Interviewer: What surface does the binder cover on the target, lachrymatory factor synthase from Aristolochia?

Designer: A patch of helix, strands and loops, with hydrophobic side chains bordered by polar and charged ones. Every structure and outcome here comes from a computer model, with no assay behind it.

Interviewer: Here is the target sequence: MEEGAQSRAVKWEGKAINHLRAASADKVWSLLEDFVSAQKWILNVETCYLVEGERNRVGCVRYCAGSLDPSVTAWAKEKLTAIDPGQRTLTYAIVDNNAGFGDYAATLKVLSDVEEGCAIEWSFVCDPVGAFSEDHFKSYFDLLAKTMAQRMEAELQATD

And here is the starting minibinder, 63 residues long: NERIEEIEEKIKRAEERIKELKEIAEESDGDGDVSEDIEEIIAELELVLFALMIKLNILLRSQ

Predicted structure:
Amino acid sequence: MEEGAQSRAVKWEGKAINHLRAASADKVWSLLEDFVSAQKWILNVETCYLVEGERNRVGCVRYCAGSLDPSVTAWAKEKLTAIDPGQRTLTYAIVDNNAGFGDYAATLKVLSDVEEGCAIEWSFVCDPVGAFSEDHFKSYFDLLAKTMAQRMEAELQATD
Amino acid sequence: NERIEEIEEKIKRAEERIKELKEIAEESDGDGDVSEDIEEIIAELELVLFALMIKLNILLRSQ
Repeated sequence: MEEGAQSRAVKWEGKAINHLRAASADKVWSLLEDFVSAQKWILNVETCYLVEGERNRVGCVRYCAGSLDPSVTAWAKEKLTAIDPGQRTLTYAIVDNNAGFGDYAATLKVLSDVEEGCAIEWSFVCDPVGAFSEDHFKSYFDLLAKTMAQRMEAELQATD
Repeated sequence: NERIEEIEEKIKRAEERIKELKEIAEESDGDGDVSEDIEEIIAELELVLFALMIKLNILLRSQ
């Protein structure tokens, strides 16, 4: 038996690091730890609200949705699986969706050991996503990560 | 309702356009202003491509 096989299921993995040179790690973390506010930061998410559990506690599930065009709404339910304020890290997983994500899990971390400000590290692992190539999926992920960092930095600067 | 074939054709066109723009950006590498303008257009097209791919996924799963 040759291939597909390569003896294990194929997984996609990615990581993006974006610097917020004008924002402190604690302030950025305060935005990130509010898990049920994804529509403020995540490109293409227009709606986000709690559907299970206690807001921002491990086990809670956020519903995220966006209209790709008038005929299609993409949505996902995402469970907060771990949060560590001391390490400024949280992990979540998609538990239901209509867009073909399988076994998707992600980690967000705020890094403070940078020359100026802070950085956000966003990483994921998932099964291949249907219509995508891995390269296109990673490009989209990178755009999401960059946009989130930009939005958070802008938000924090506007309140200064 | 937009058909799967129509979505697939739009994806193909967007991929072709992105390839063309990346080639132009490489040829303009010495001109920072031109390269940045092209990169913005590429980013917008990648957003469109993402939406089309997710839409295709949703439709294929509903068959």

How do they meet?

Designer: Mostly through the binder's second helix. Its Leu47 lies against target Leu43 and Leu143, its Phe50 against Phe132 and Tyr140, and its Ile54 against Leu68, Ala99, Phe101 and Phe132. Farther along, binder Lys55 pairs with target Asp69, and binder Ile58 rests on Val72, Ala74 and Asn98.

Interviewer: What does the binder substitution E46A do?

Designer: It is predicted to be neutral. Binder Glu46 only grazes target Ser139, so alanine, which makes no lasting contact, gives up little. The starting design stays.

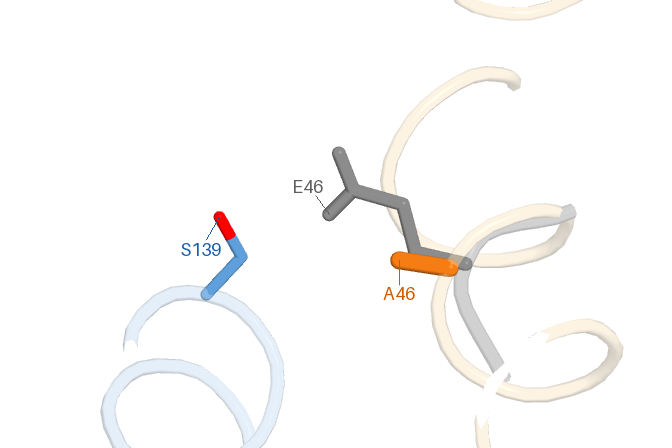
E46A beside target Ser139, with the old side chain gray, the new one orange and target residues blue. Each close-up shows one of several predicted models, with close polar atoms joined by dashes; some don't hold up in repeat predictions, and the text doesn't count them.

Interviewer: And L47W+L49H+I58Q?

Designer: That design underperforms in silico and is dropped. The original side chains cover target Leu43 and Leu143, His136, and the Val72 patch, respectively. Added bulk or polarity may disturb that packing, but the model cannot place the new binder confidently.

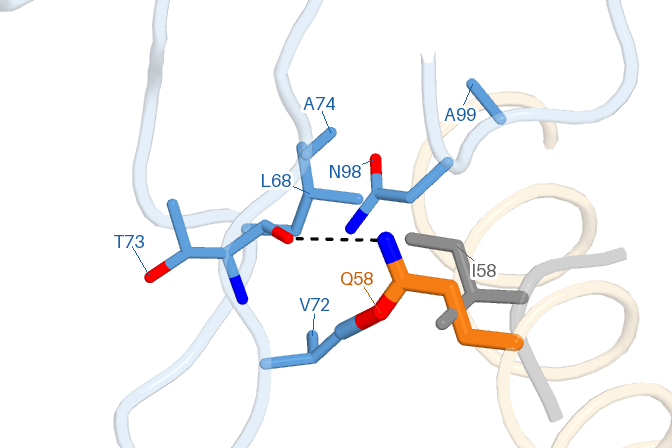
I58Q near target Val72, Ala74 and Asn98.

Interviewer: What about E46D+L49T+I54L?

Designer: Predicted affinity is about the same, so nothing is kept. Binder Asp46 still brushes target Ser139, while Thr49 loses touch with His136. Binder Leu54 trades target Ala99 for Ala74 and holds its other partners, suggesting room for either hydrophobic isomer.

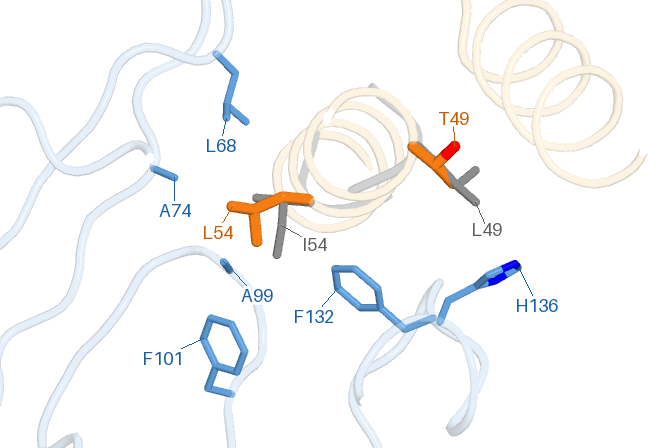
I54L and L49T with target Leu68, Phe101, Phe132 and His136.

Interviewer: How does F50L+K55R+I58W fare?

Designer: It is far less likely to bind, by the model, and is discarded. It alters the binder's aromatic contact with target Phe132 and Tyr140, its salt bridge to Asp69 and its packing on Val72 all at once. With no reliable pose, I cannot say which matters most.

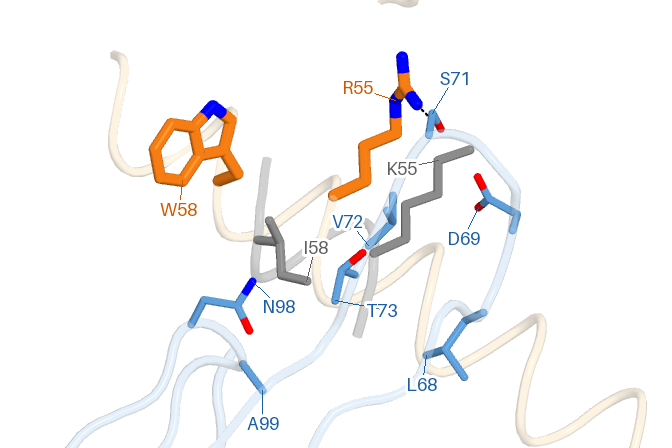
I58W and K55R near target Asp69, Val72 and Asn98.

Interviewer: Take F50W+M53K+L56M.

Designer: The design performs on a par with the start in silico and is not adopted. Binder Trp50 keeps phenylalanine's partners, and Met56 stays on target Ala131. Binder Lys53 covers target Phe132 and His136 as methionine does, adding Ala131 and a hydrogen bond to His136. Its long carbon stem can apparently stand in for methionine.

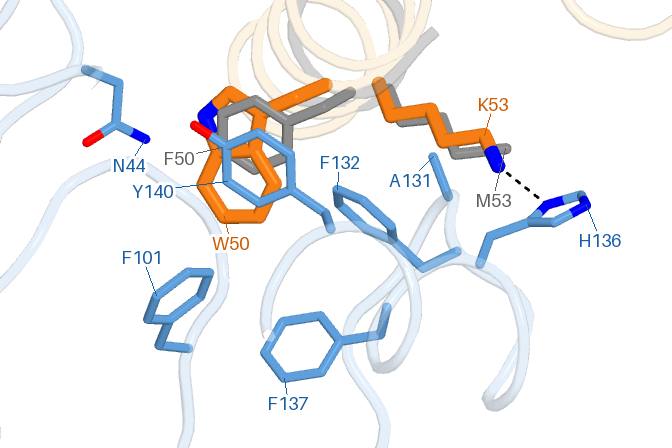
F50W and M53K with target Phe132, His136 and Tyr140.

Interviewer: And A43R+M53Q+K55R?

Designer: Predicted affinity is lower, so the start remains. Binder Arg43 loses alanine's light touch on target Leu143, and Gln53 keeps Phe132 but leaves His136. Binder Arg55 retains the salt bridge to target Asp69 without the hydrogen bond to Ser71. Those small losses may add up.

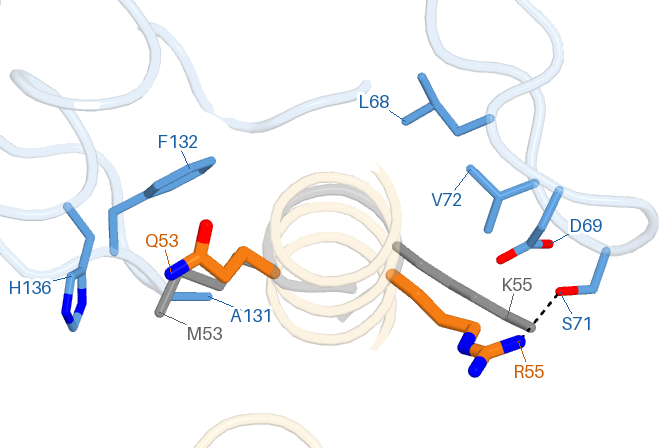
K55R and M53Q near target Asp69, Ser71, Phe132 and His136.

Interviewer: What happens with A43L+F50Y+N57K?

Designer: This is expected to be a weaker binder, and it is set aside. Binder Leu43 only skims the target helix, and Tyr50 exchanges target Tyr140 for Leu68. Binder Lys57 gives up asparagine's hydrogen bonds to the backbone of target Ala99 and Ala131, with almost nothing in return. No single substitution can be blamed.

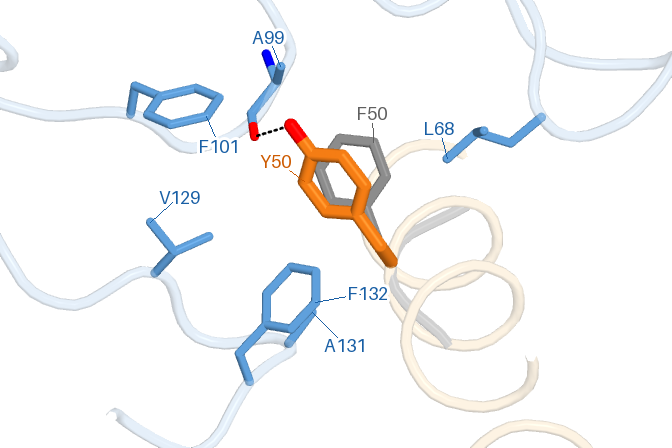
F50Y near target Leu68, Phe101 and Phe132, with the old binder laid onto the new pose.

Interviewer: How about E15H+L49Q+N57M?

Designer: The combination is predicted to be neutral and is not retained. Binder His15, in the first helix, and Gln49 have only faint contact with target His136, losing a hydrogen bond and packing, respectively. Binder Met57 replaces the backbone hydrogen bonds with packing on target Ala99, Val129, Ala131 and Phe132, which may compensate.

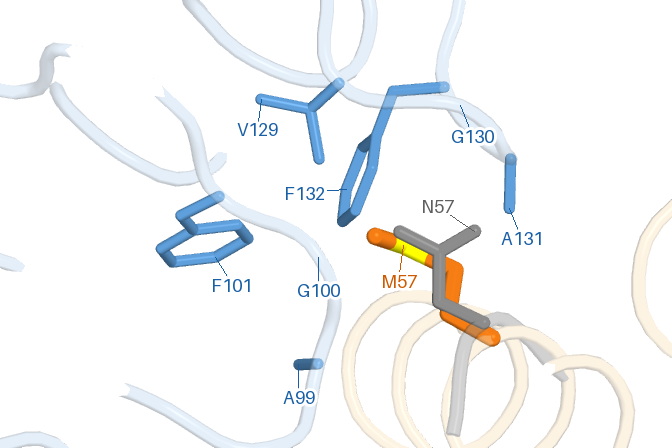
N57M against target Ala99, Val129, Ala131 and Phe132.

Interviewer: What does L45N do?

Designer: It outperforms the start in silico and becomes the best design so far. Neither leucine nor asparagine at this second-helix position steadily touches the target, so the effect seems indirect. Binder Phe50 gains target His136 and Ser139, and binder Ile54 gains Tyr140 while leaving Ala99 and Phe101. The helix may sit differently, though the contacts do not show why.

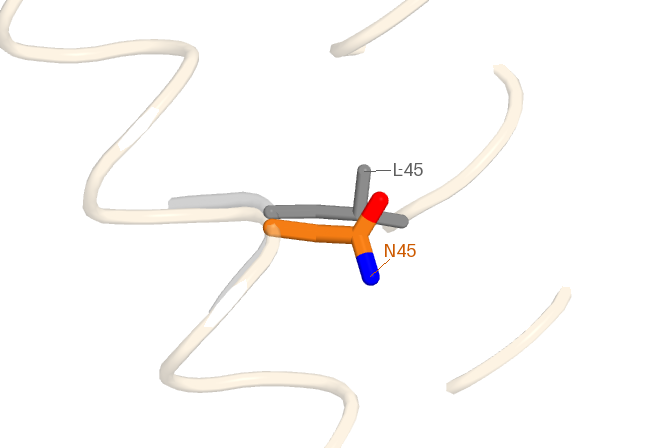
L45N, with no target residue close enough to draw.

Interviewer: On that background, what about E46Y?

Designer: Predicted affinity hardly moves, so Glu46 stays. The binder's glutamate has no stable partner here, and tyrosine reaches only the edge of target His136.

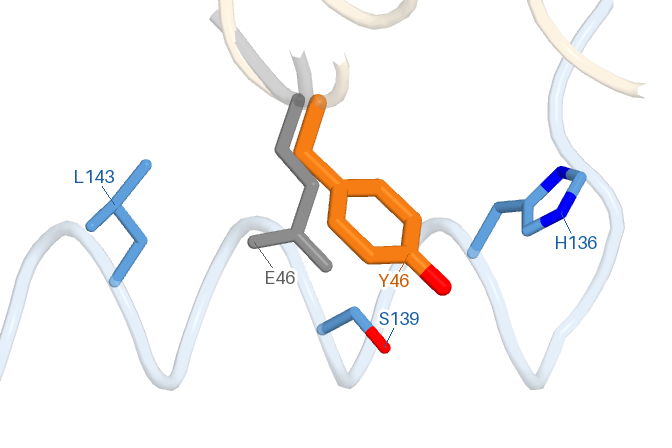
E46Y near target His136, Ser139 and Leu143.

Interviewer: And E15V+E40N+K55L?

Designer: By the model, it is less likely to bind, and it is dropped. Binder Val15 loosens the contact with target His136, while position 40 makes none either way. Binder Leu55 still lies on target Val72 but cannot pair with Asp69. Binder Arg3 takes up that salt bridge, yet Phe50 and Ile54 lose some packing on the target helix.

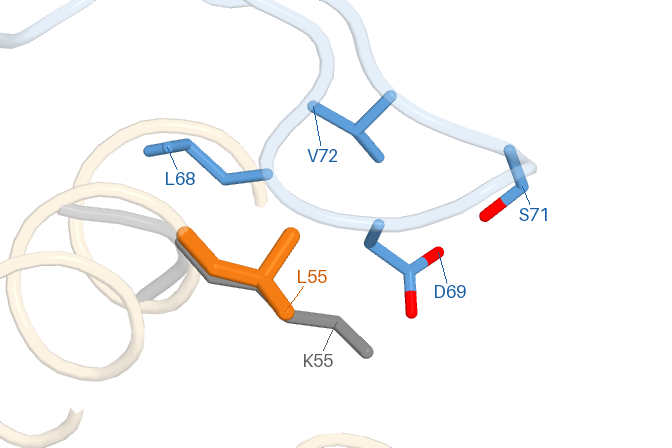
K55L beside target Asp69 and Val72.

Interviewer: How does F50W+A51W+R61N compare?

Designer: It underperforms the best design so far in silico and is not kept. Binder Trp51 spreads over target Asn44, Gly66, Ser67 and Leu68, where alanine scarcely reaches. However, binder Trp50 gives up target His136, Ser139 and Leu143 for Phe101 and Phe137, and Asn61 loses arginine's hydrogen bond to the target Asn97 backbone. Larger side chains do not guarantee a better fit.

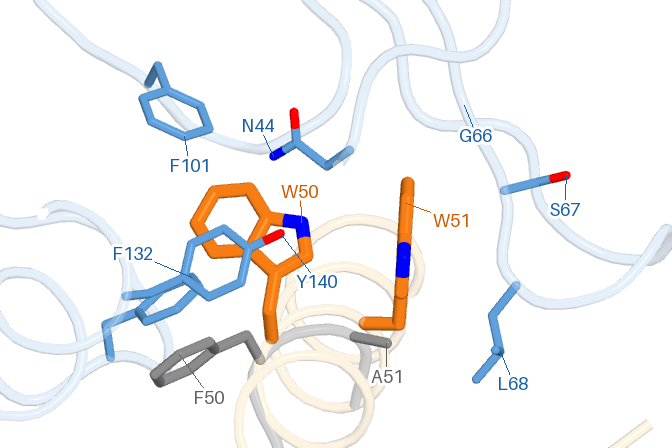
F50W and A51W with target Asn44, Leu68, Phe132 and Tyr140.

Interviewer: What about E15P+F50Q+R61V?

Designer: That set is predicted to be deleterious and is discarded. Of phenylalanine's broad footprint, binder Gln50 keeps only target Tyr140. Binder Val61 loses the hydrogen bond to target Asn97, and Pro15 hardly meets His136. Proline may also disrupt the binder's first helix.

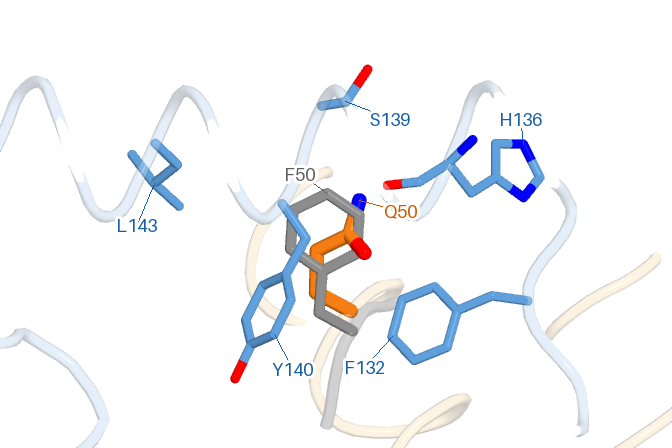
F50Q near target Phe132, His136, Tyr140 and Leu143.

Interviewer: And A43E+L47I+F50Y?

Designer: This is expected to be a stronger binder, and all three substitutions carry forward. Where alanine only grazes target Leu143, binder Glu43 lies against it and forms a salt bridge with Lys146. Binder Ile47 preserves leucine's contacts, and Tyr50 keeps phenylalanine's except for target His136. The new charge pair is a plausible contributor, though it is not isolated.

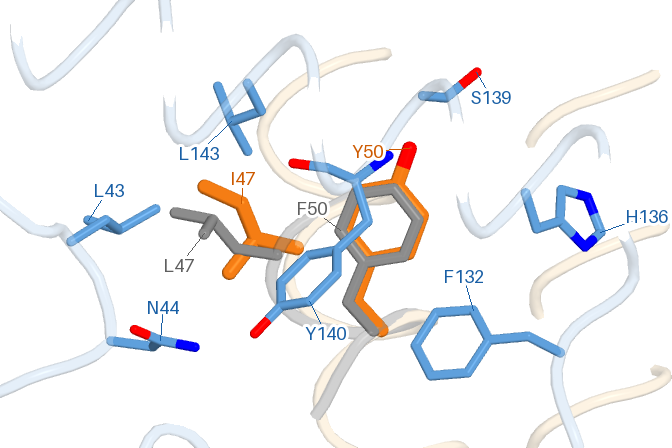
F50Y and L47I with target Leu43, Phe132, Tyr140 and Leu143.

Interviewer: What comes of R13E+A51K+M53V?

Designer: It is about as likely to bind, by the model, so the best design so far stands. Binder position 13 stays out of contact. Binder Lys51 keeps target Leu68 but loses alanine's contact with Asp69, and the shorter Val53 holds Ala131 and Phe132 while releasing His136.

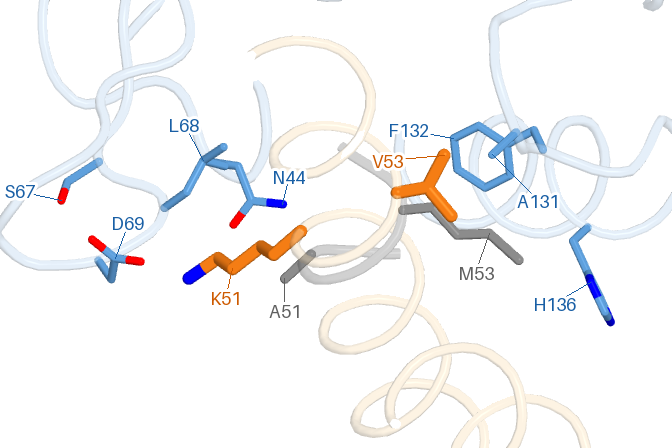
M53V and A51K near target Leu68, Ala131, Phe132 and His136.

Interviewer: How about Y50F+I58N+R61H?

Designer: Predicted affinity is much lower, and none is kept. Binder Asn58 hydrogen-bonds to target Asn98 but abandons isoleucine's packing on Val72, Ala74 and Ala99. Binder His61 loses target Asn97, and Phe50 trades Ser139 and Leu143 for Leu68. Since phenylalanine serves in earlier designs, I suspect positions 58 and 61 more.

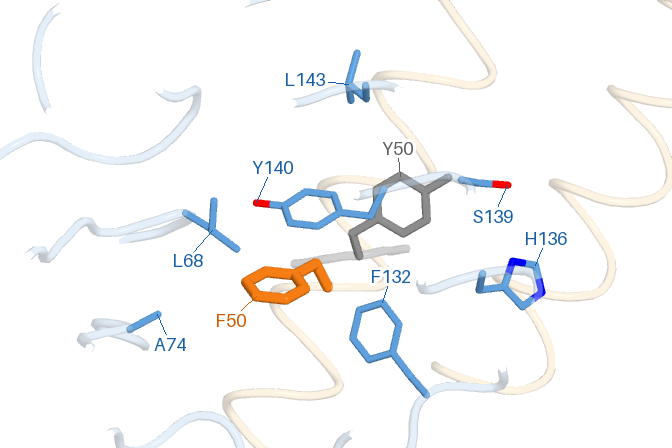
Y50F with target Leu68, Phe132, Tyr140 and Leu143.

Interviewer: And E46Y+A51K+M53V?

Designer: Together they are predicted to be beneficial, giving a new best design so far. Binder Tyr46 lies on target His136 and Ser139 and hydrogen-bonds to the serine, where glutamate has no lasting contact. Binder Lys51 again keeps target Leu68, and Val53 again releases His136. Each appears earlier in a neutral design, so context seems to matter: perhaps the smaller valine leaves room for tyrosine at His136.

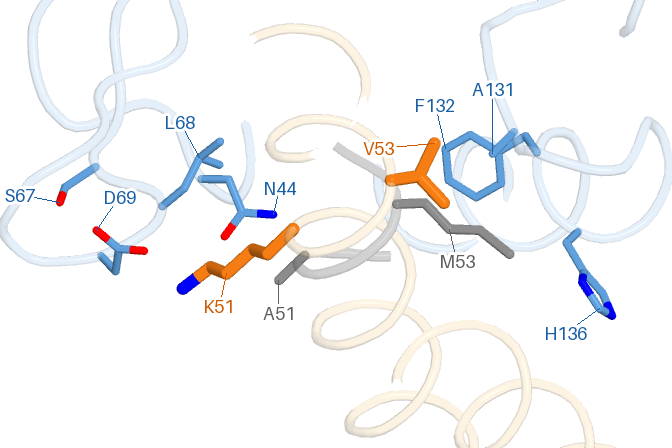
M53V and A51K beside target Leu68, Ala131, Phe132 and His136.

Interviewer: What does A14T+V34I+V48L do?

Designer: It matches the best design so far in silico and is not adopted. These modest changes across the binder's two helices make no steady target contact before or after.

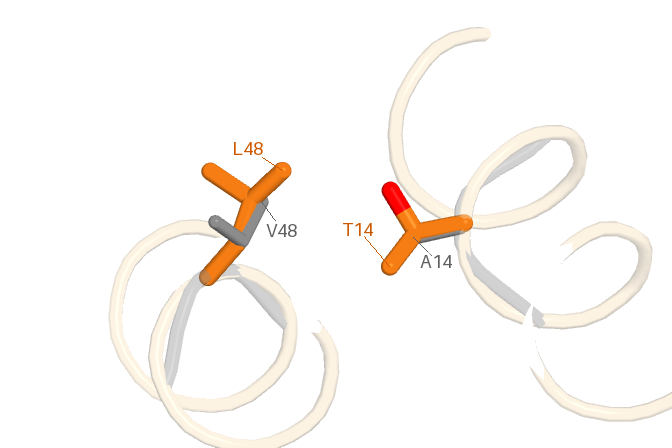
A14T and V48L, with no target residue close enough to draw.

Interviewer: And E43S+Y50N+I58V?

Designer: The model makes it a weaker binder, so it is dropped. Binder Ser43 loses the salt bridge to target Lys146 and most contact with Leu143. Binder Asn50 keeps target Tyr140 and hydrogen-bonds to His136, but leaves Asn44 and Phe132. Binder Val58 retains isoleucine's partners, so the other two substitutions look likelier causes.

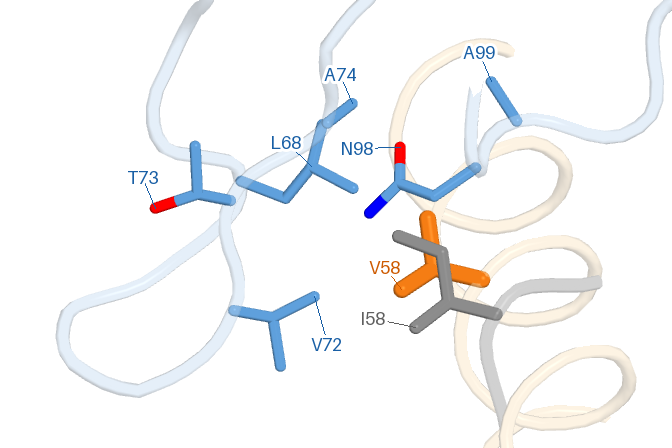
I58V against target Val72, Ala74 and Asn98.

Interviewer: Which design is best overall?

Designer: The one carrying A43E+L45N+E46Y+L47I+F50Y+A51K+M53V. It far outperforms the start in silico, with a confidently predicted interface. Its sequence is: NERIEEIEEKIKRAEERIKELKEIAEESDGDGDVSEDIEEIIEENYIVLYKLVIKLNILLRSQ

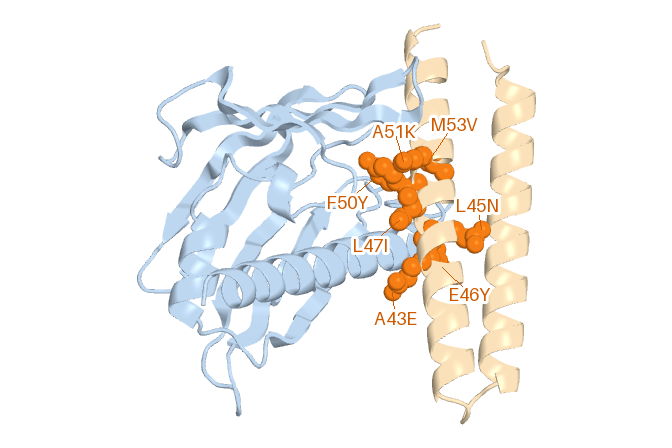
The whole final complex, with the target pale blue, the binder pale orange and side chains that differ from the start as orange spheres.

Interviewer: So what does this target want from a binder?

Designer: The predictions favor a helix with a hydrophobic stripe and charges matched at its edges. The stripe has leucine or isoleucine at binder position 47 against target Leu43 and Leu143, an aromatic ring at 50 against Phe132 and Tyr140, isoleucine or leucine at 54 against Leu68, and isoleucine at 58 against Val72, Ala74 and Asn98. At the edges, binder Glu43 pairs with target Lys146, and binder Lys55 with Asp69.

They also favor binder Tyr46 on target His136 and Ser139 when accompanied by Lys51 and Val53, and asparagine over leucine at 45, away from the interface. Binder position 57 seems to accept either asparagine's backbone hydrogen bonding or methionine's packing against the target loops.

They disfavor designs with a non-aromatic residue at 50, a polar or very bulky one at 58, or a replacement for Lys55 or Arg61, although Arg61 has no steady contact in the final model. Those warnings all come from combined substitutions, so each one alone is an inference.